The target is a PIN domain-containing protein from the Terrabacteria group: MIRYILDTDHVSLFQREHPLVMQQVNATDPQTMAVTIITLEEQVYGRLNRIRRATSAESLVSAYAKLRDTFDFFSRINLLSFPQEAGDCYAELVRQRIRVGTQDLKIAAIALCVKGIVVTRNQRDFCKVPGLELADWTVEELQR

The starting design is a 65-residue minibinder: MSDYEALVAVARYYFEKAKRTGDEDDWDAFLDALFRLSRRFGAPWPEAVSTDEEAEAFLERLESQ

The predicted pose of the binder on its target:
């Protein structure tokens, strides 16, 4: 059962081996963790952008290697789709005029559908979404 | 300065830095700032922003808000 959904900034921190994020990931059952296709979309955008900007054979080789690494990363982790139920939830959140950016609102809609916890540093914005549970893995837990 | 204006300034800073350095990591930081603007403030998604000319035009639109 999926329990934790890492938002885009946590995925980036995990990929860069941020020590507190790595500690939490290593302590968590990988079957309960997921990322969303929204984060995949954002990373693929950056990879395609770098390919378009490449001006040498070396930079082109590097740009395609980064695209391949992105594919490999998302192949090894639970990747949540944007199904009809999430689309309907997103449309309702838009109708309610929840003032959160559209990409984060899509992540929130996915999380609500699976009753997951969004792991984010951006609690200021995500807290505006009714019923959404949040965590931040960039801070230490004080309880044992 | 508003949080929106501050983040637009970060995007401008990394765009200008990327132009000076030619370092693709600076360009990636510029794109990251644009994604944050979209996520936090509902700014337009940065479709097809891959040349200096496209980036300048996009930033000018954000700065005029």
């Amino acid at each position: 059962m999926i329990r934790y959904i890492l938002d885009t900034d946590h995925v980036s921190l995990f990929q860069r081996e941020h020590p507190l994020v790595m500690q939490q990931v290593n302590a968590t059952d990988p079957q309960t963790m997921a990322v969303t296709i929204i984060t995949l979309e954002e990373q693929v955008y950056g990879r395609l952008n770098r390919i378009r900007r490449a001006t040498s054979a070396e930079s082109l080789v590097s740009a395609y290697a980064k695209l391949r690494d992105t594919f490999d990363f998302f192949s090894r982790i639970n990747l949540l789709s944007f199904p009809q139920e999430a689309g309907d939830c997103y449309a309702e959140l838009v109708r309610q005029r929840i003032r959160v950016g559209t990409q984060d609102l899509k992540i929130a809609a996915i999380a609500l559908c699976v009753k997951g916890i969004v792991v984010t540093r951006n609690q200021r914005d995500f807290c505006k979404v009714p019923g959404l549970e949040l965590a931040d893995w960039t801070v230490e837990e004080l309880q044992r | 300065m508003s949080d929106y204006e501050a983040l637009v300034a970060v995007a401008r800073y990394y765009f200008e830095k990327a132009k000076r350095t030619g370092d693709e990591d600076d360009w990636d930081a510029f794109l990251d700032a644009l994604f944050r603007l979209s996520r936090r403030f509902g700014a337009p998604w940065p479709e097809a922003v891959s040349t200096d000319e496209e980036a300048e035009a996009f930033l000018e639109r954000l700065e005029s808000q």

The site on the target is mostly helical and rich in charge. Y45, G46 and N49 form an uncharged patch beside the basic R50, R52, R53 and K66. D9, E42, D104 and D125 supply negative charge, while R16, R121 and R124 add further positive charge. T8, S12, G101, T102, Q103 and N122 complete the surface. All structures and binding effects here are computed, and none is measured.

Each candidate is made by editing the best design so far. At first that is the starting binder, which has three helices and no reliable predicted placement on the target.

Candidate 1 changes D to K at position 28 and F to K at position 35, both in helix 2. Computed binding goes down. The helix trades an acid and an aromatic ring for two positive charges, which may suit an arginine-rich surface poorly, but the placement is too uncertain to confirm this.

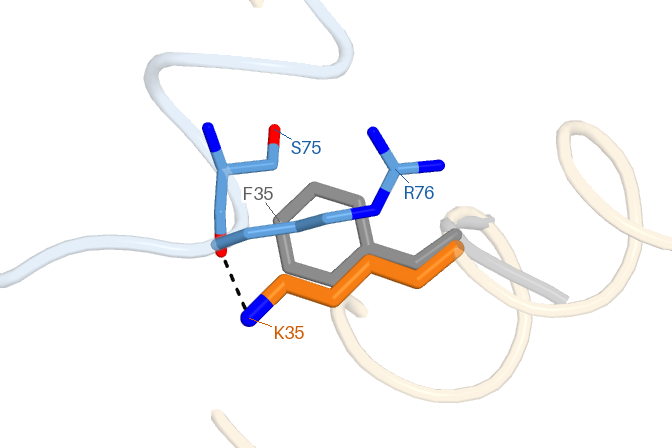
F to K at position 35 with target S75 and R76, the old binder laid onto the new pose; close-ups show old side chains in gray, new ones in orange and target residues in blue. In every panel, a dashed line is a polar contact in that particular model; some don't hold up in repeat predictions, and the text doesn't count them.

Candidate 2 edits the loop after helix 2, with W to Y at position 45 and S to Y at position 50. By the score it is about level with the start, and it is not kept. One aromatic ring shrinks and another is added, yet the binder still finds no definite position.

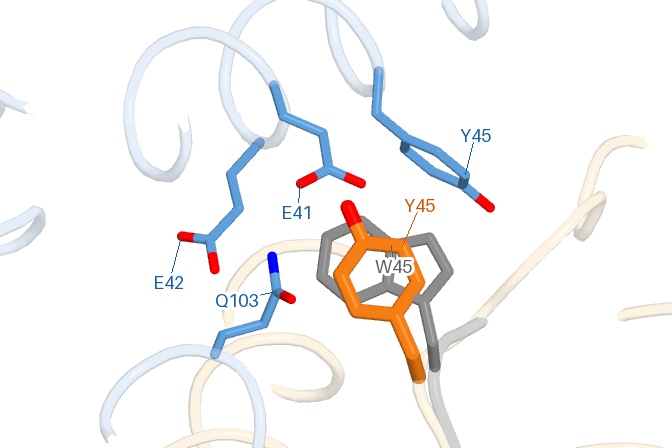
W to Y at position 45, with target E41, E42, Y45 and Q103.

Candidate 3 combines F to Q at position 35, R to I at position 40, P to S at position 46 and E to D at position 47. The predicted effect is roughly neutral. A pose does emerge: binder Q35 hydrogen-bonds to target T55 and binder D47 rests against target S62, while I40 and S46 have no lasting partner. These contacts lie outside the site described above and bring no net gain, so the start is retained.

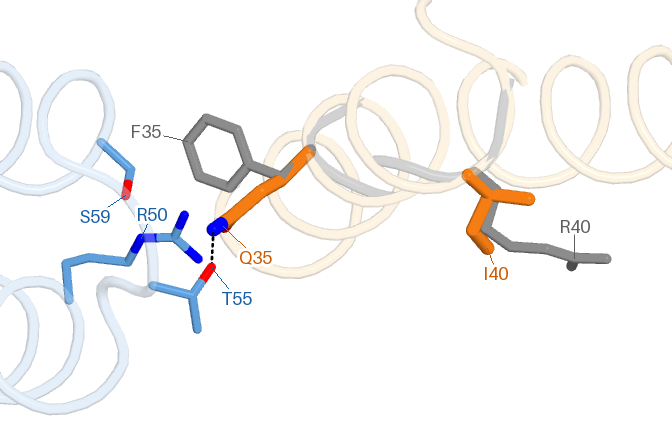
F to Q at position 35 and R to I at position 40, with target R50, T55 and S59, the old binder overlaid on the new pose.

Candidate 4 makes W to F at position 27 and R to W at position 40. It is inferior by the score. Helix 2 gives up an indole hydrogen-bond donor at one end and a positive charge at the other. Without a trustworthy pose, the loss cannot be traced to either.

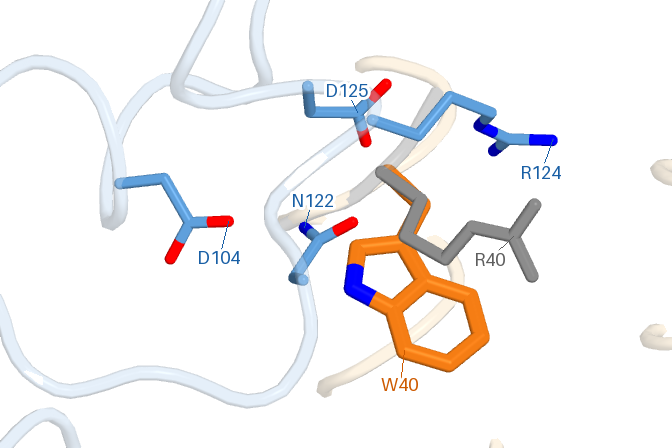
R to W at position 40, with target D104, N122, R124 and D125.

Candidate 5 has W to L at position 27, R to H at position 39 and E to D at position 54. The predicted effect is negative. Helix 2 loses a broad ring and exchanges a long cation for a shorter, mostly neutral side chain, while an acid in helix 3 shortens. No dependable contacts show which matters.

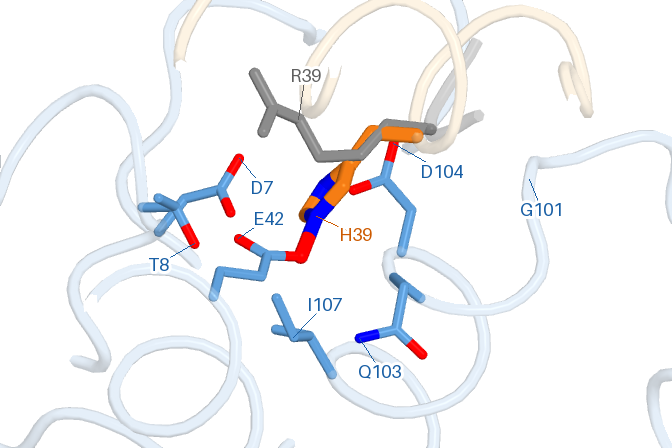
R to H at position 39, with target T8, E42, Q103 and D104.

With D to K at position 3, W to E at position 45 and P to Y at position 46, candidate 6 sends computed binding down. A charge reverses in helix 1, and the loop loses its tryptophan and a stiffening proline. A looser, more acidic loop could be the cost, though the complex remains ill defined.

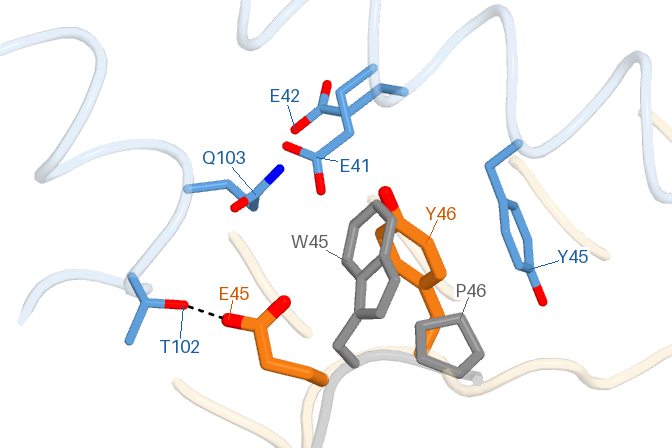
W to E at position 45 and P to Y at position 46, with target E42, Y45 and Q103.

Candidate 7 pairs E to D at position 24 with W to Q at position 45. Computed binding hardly moves, and the edits are dropped. The first keeps the negative charge early in helix 2, and the second replaces a large ring with a polar amide. In this still unsettled binder, the tryptophan appears dispensable.

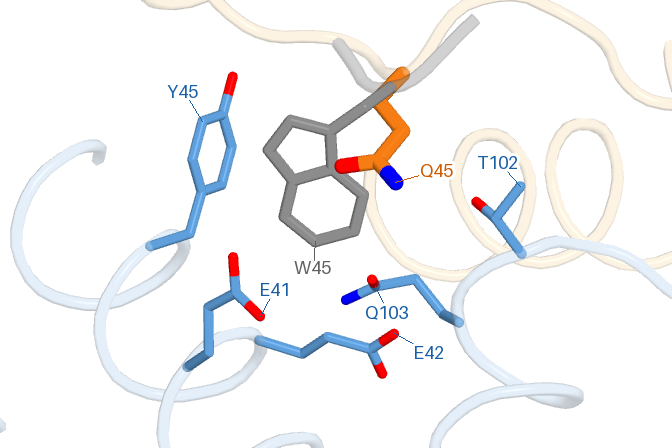
W to Q at position 45, with target E42, Y45 and Q103.

Candidate 8 carries E to M at position 24, R to K at position 39, E to D at position 47 and A to L at position 48. It roughly ties with the start by the score and is set aside. Two edits conserve charge and two add hydrophobic surface, but together they yield no clear docking arrangement.

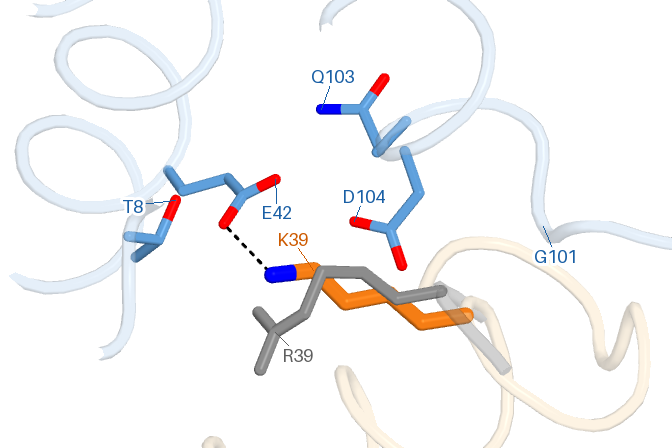
R to K at position 39, with target T8, E42, Q103 and D104.

Candidate 9 changes W to E at position 27 and S to V at position 50. The pair has a negative predicted effect. An acid replaces an aromatic face on helix 2, and a branched hydrocarbon replaces a hydroxyl in the loop. The pose stays doubtful, and the two contributions cannot be separated.

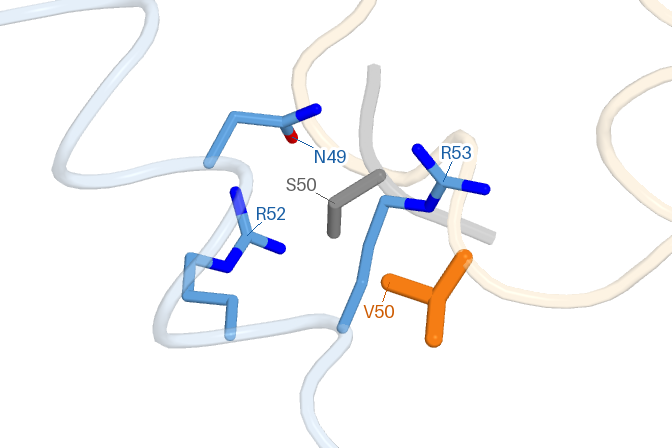
S to V at position 50, with target N49, R52 and R53.

Candidate 10 brings E to M at position 24, D to R at position 52 and E to A at position 54. It is inferior to the start by the score. Removing three acids from helices 2 and 3 while adding an arginine plausibly reduces attraction to the target's basic residues, an inference from charge alone.

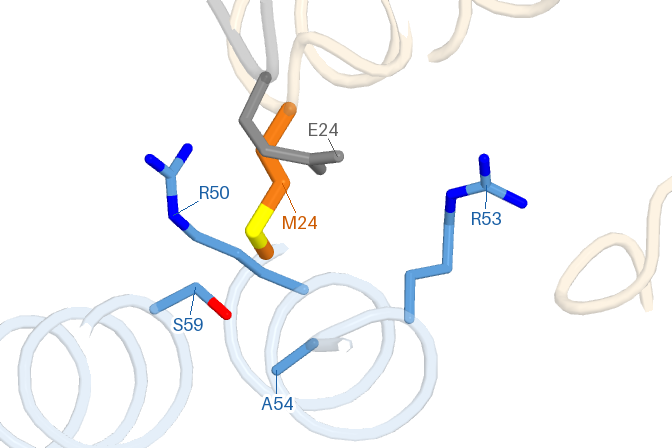
E to M at position 24, with target R50, R53, A54 and S59.

In candidate 11 the edits are E to L at position 24, L to K at position 31 and A to F at position 48. Computed binding falls. Helix 2 again becomes less negative, this time also losing a central hydrophobic side chain, and the loop gains a ring. No reliable contacts explain the result.

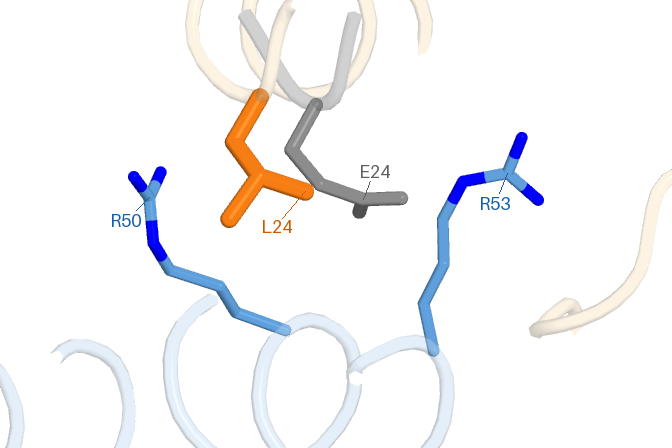
E to L at position 24, with target R50 and R53.

Candidate 12 combines D to E at position 3, A to R at position 29, S to H at position 38 and W to F at position 45. The predicted effect is positive, and this becomes the best design so far. The binder now has a defined pose. Its E3 forms a salt bridge with target R124, its H38 lies against target Q103, and its F45 meets the ring of target Y45. Glutamate's extra reach and the aromatic pairing may both help, whereas binder R29 sits near the like-charged target R16. No single edit can be credited, and all four carry forward.

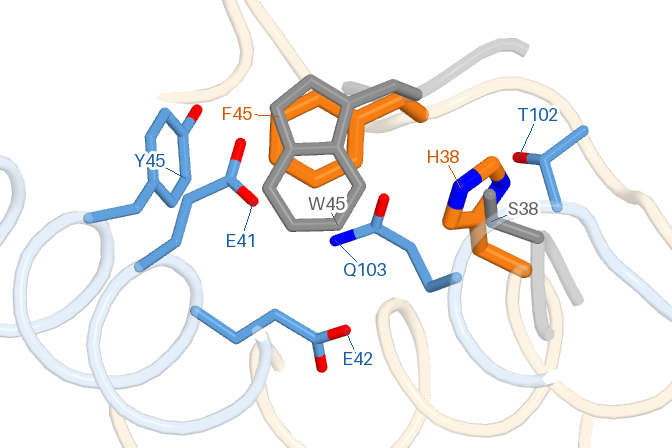
W to F at position 45 and S to H at position 38, with target E42, Y45 and Q103.

Candidate 13 makes D to E at position 32 and A to N at position 48. It is superior by the score, and both edits stay. Binder D32 only grazes target R16, but E32, one methylene longer, forms a salt bridge with it. Position 48 just brushes target Y45 before and after, so the new bridge is the likelier cause, though it is not tested alone. Elsewhere, binder R29 settles against target R16, and binder S50 loses its hydrogen bond and packing with target R52.

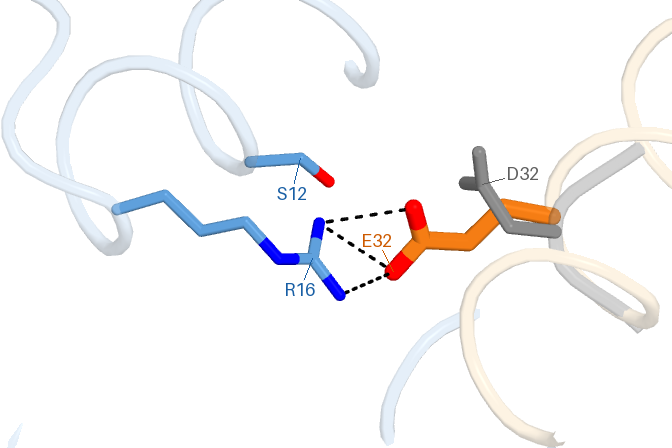
D to E at position 32, with target S12 and R16.

Candidate 14 edits helix 2 with R to D at position 29, L to N at position 31, E to D at position 32 and R to D at position 36. Computed binding goes down sharply, and the edits are discarded. The defined pose is gone. In the best design so far, L31 presses on target N49, R29 and E32 engage target R16, and R36 pairs with target D9. Removing the arginines might ease repulsion from target R16 and R121, but D36 would face another acid and D32 probably falls short again. Added negative charge seems to help only where it can reach a positive partner.

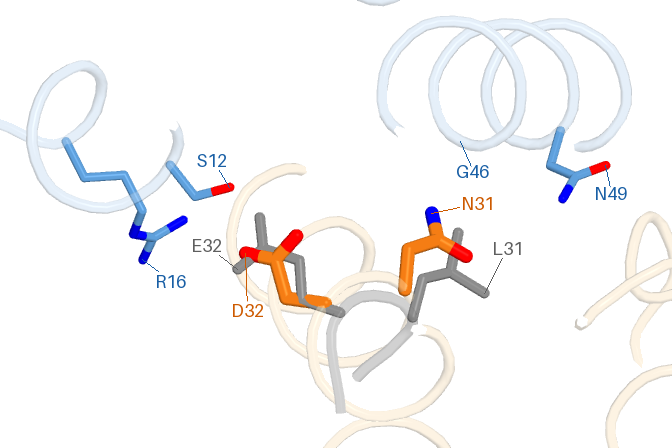
L to N at position 31 and E to D at position 32, with target S12, R16, G46 and N49.

Candidate 15 has L to T at position 7, K to L at position 17 and S to V at position 50. Computed binding goes up, and all three are adopted. Neither helix 1 position touches the target consistently, before or after. V50 keeps serine's backbone hydrogen bond to target R53 and adds packing against target R52 and R53, whose long aliphatic stems can accommodate a small hydrophobic group. Binder F35 also gains contact with target E42, while binder E24 stops packing against target R50 and binder R39 loses a backbone hydrogen bond to target G101. The same valine is present in the inferior candidate 9, so any benefit from it may depend on an established pose or on keeping W27.

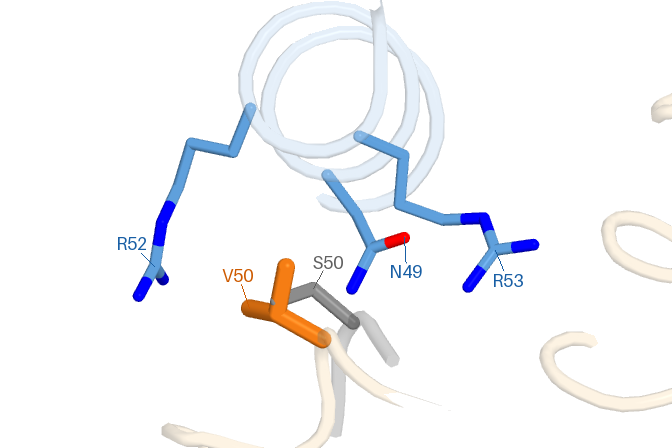
S to V at position 50, with target N49, R52 and R53.

Candidate 16 changes D to N at position 23 and D to Y at position 26. It is superior by the score and becomes the best design so far. Neither position, one just before helix 2 and one within it, holds a target contact in either form. Their neighbours shift instead: binder E24 now lies against target R50 and R53, and binder D25 switches its salt bridge from target R50 to K66. Thinning a crowded run of acids may let the remaining ones settle better, but the link is indirect.

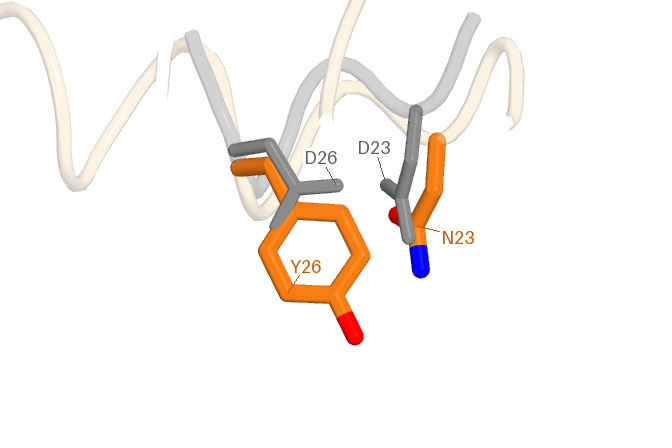
D to N at position 23 and D to Y at position 26, with no target residue near enough to draw.

Candidate 17 carries E to Q at position 24, W to Y at position 27, R to E at position 29 and R to T at position 40. The predicted effect is strongly negative, and none is kept. The binder can no longer be placed with confidence. Neutral glutamine cannot reproduce E24's salt bridges with target R50 and R53, and tyrosine may not match W27's hydrogen bond to target N49 and packing against R53. Threonine lacks the reach and charge with which R40 engages target N122 and D125. An acid at 29 might suit target R16, but any such gain is hidden.

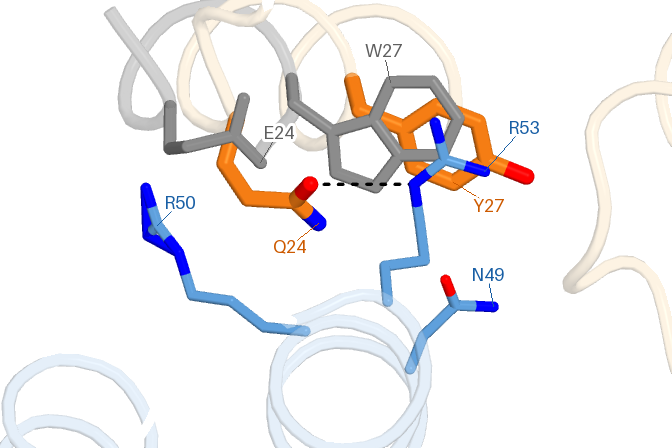
E to Q at position 24 and W to Y at position 27, with target N49, R50 and R53.

The overall best is candidate 16, which accumulates the edits of candidates 12, 13, 15 and 16. It is far superior to the start by the score and has a confidently predicted interface.

Its sequence is: MSEYEATVAVARYYFELAKRTGNEDYWDRFLEALFRLHRRFGAPFPENVVTDEEAEAFLERLESQ

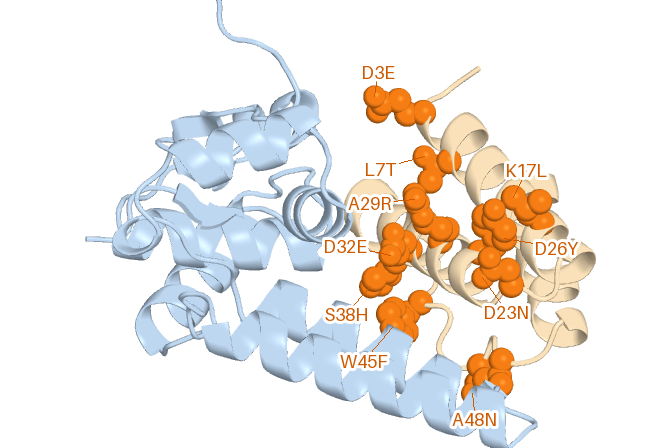
The whole final complex, with the target in pale blue, the binder in pale orange and side chains that differ from the start as orange spheres.

The predictions favor a binder whose helix 2 matches the target's charges locally. Its early turns want acids at 24, 25 and 28 for target R50, R53 and K66, followed by a glutamate at 32 long enough to reach target R16. Its far end wants positive charge: R36 for target D9, R39 for target D9, E42 and D104, and R40 for target D125. Among these charges sit large hydrophobic side chains, with W27 and L31 on target N49 and F35 over target E42, Y45 and G46.

Beyond that helix, the favored loop places a phenyl ring at 45 against target Y45 and a valine at 50 against target R52 and R53. Binder positions 47, 49 and 50 add backbone hydrogen bonds, and acids at 3 and 52 pair with target R124 and R53 respectively. Because the edits come in groups, these individual preferences remain inferences. The predictions argue against lysines at 28, 31 and 35, against shortening the acid at 32, and against stripping charge from both ends of helix 2 or making it acidic indiscriminately.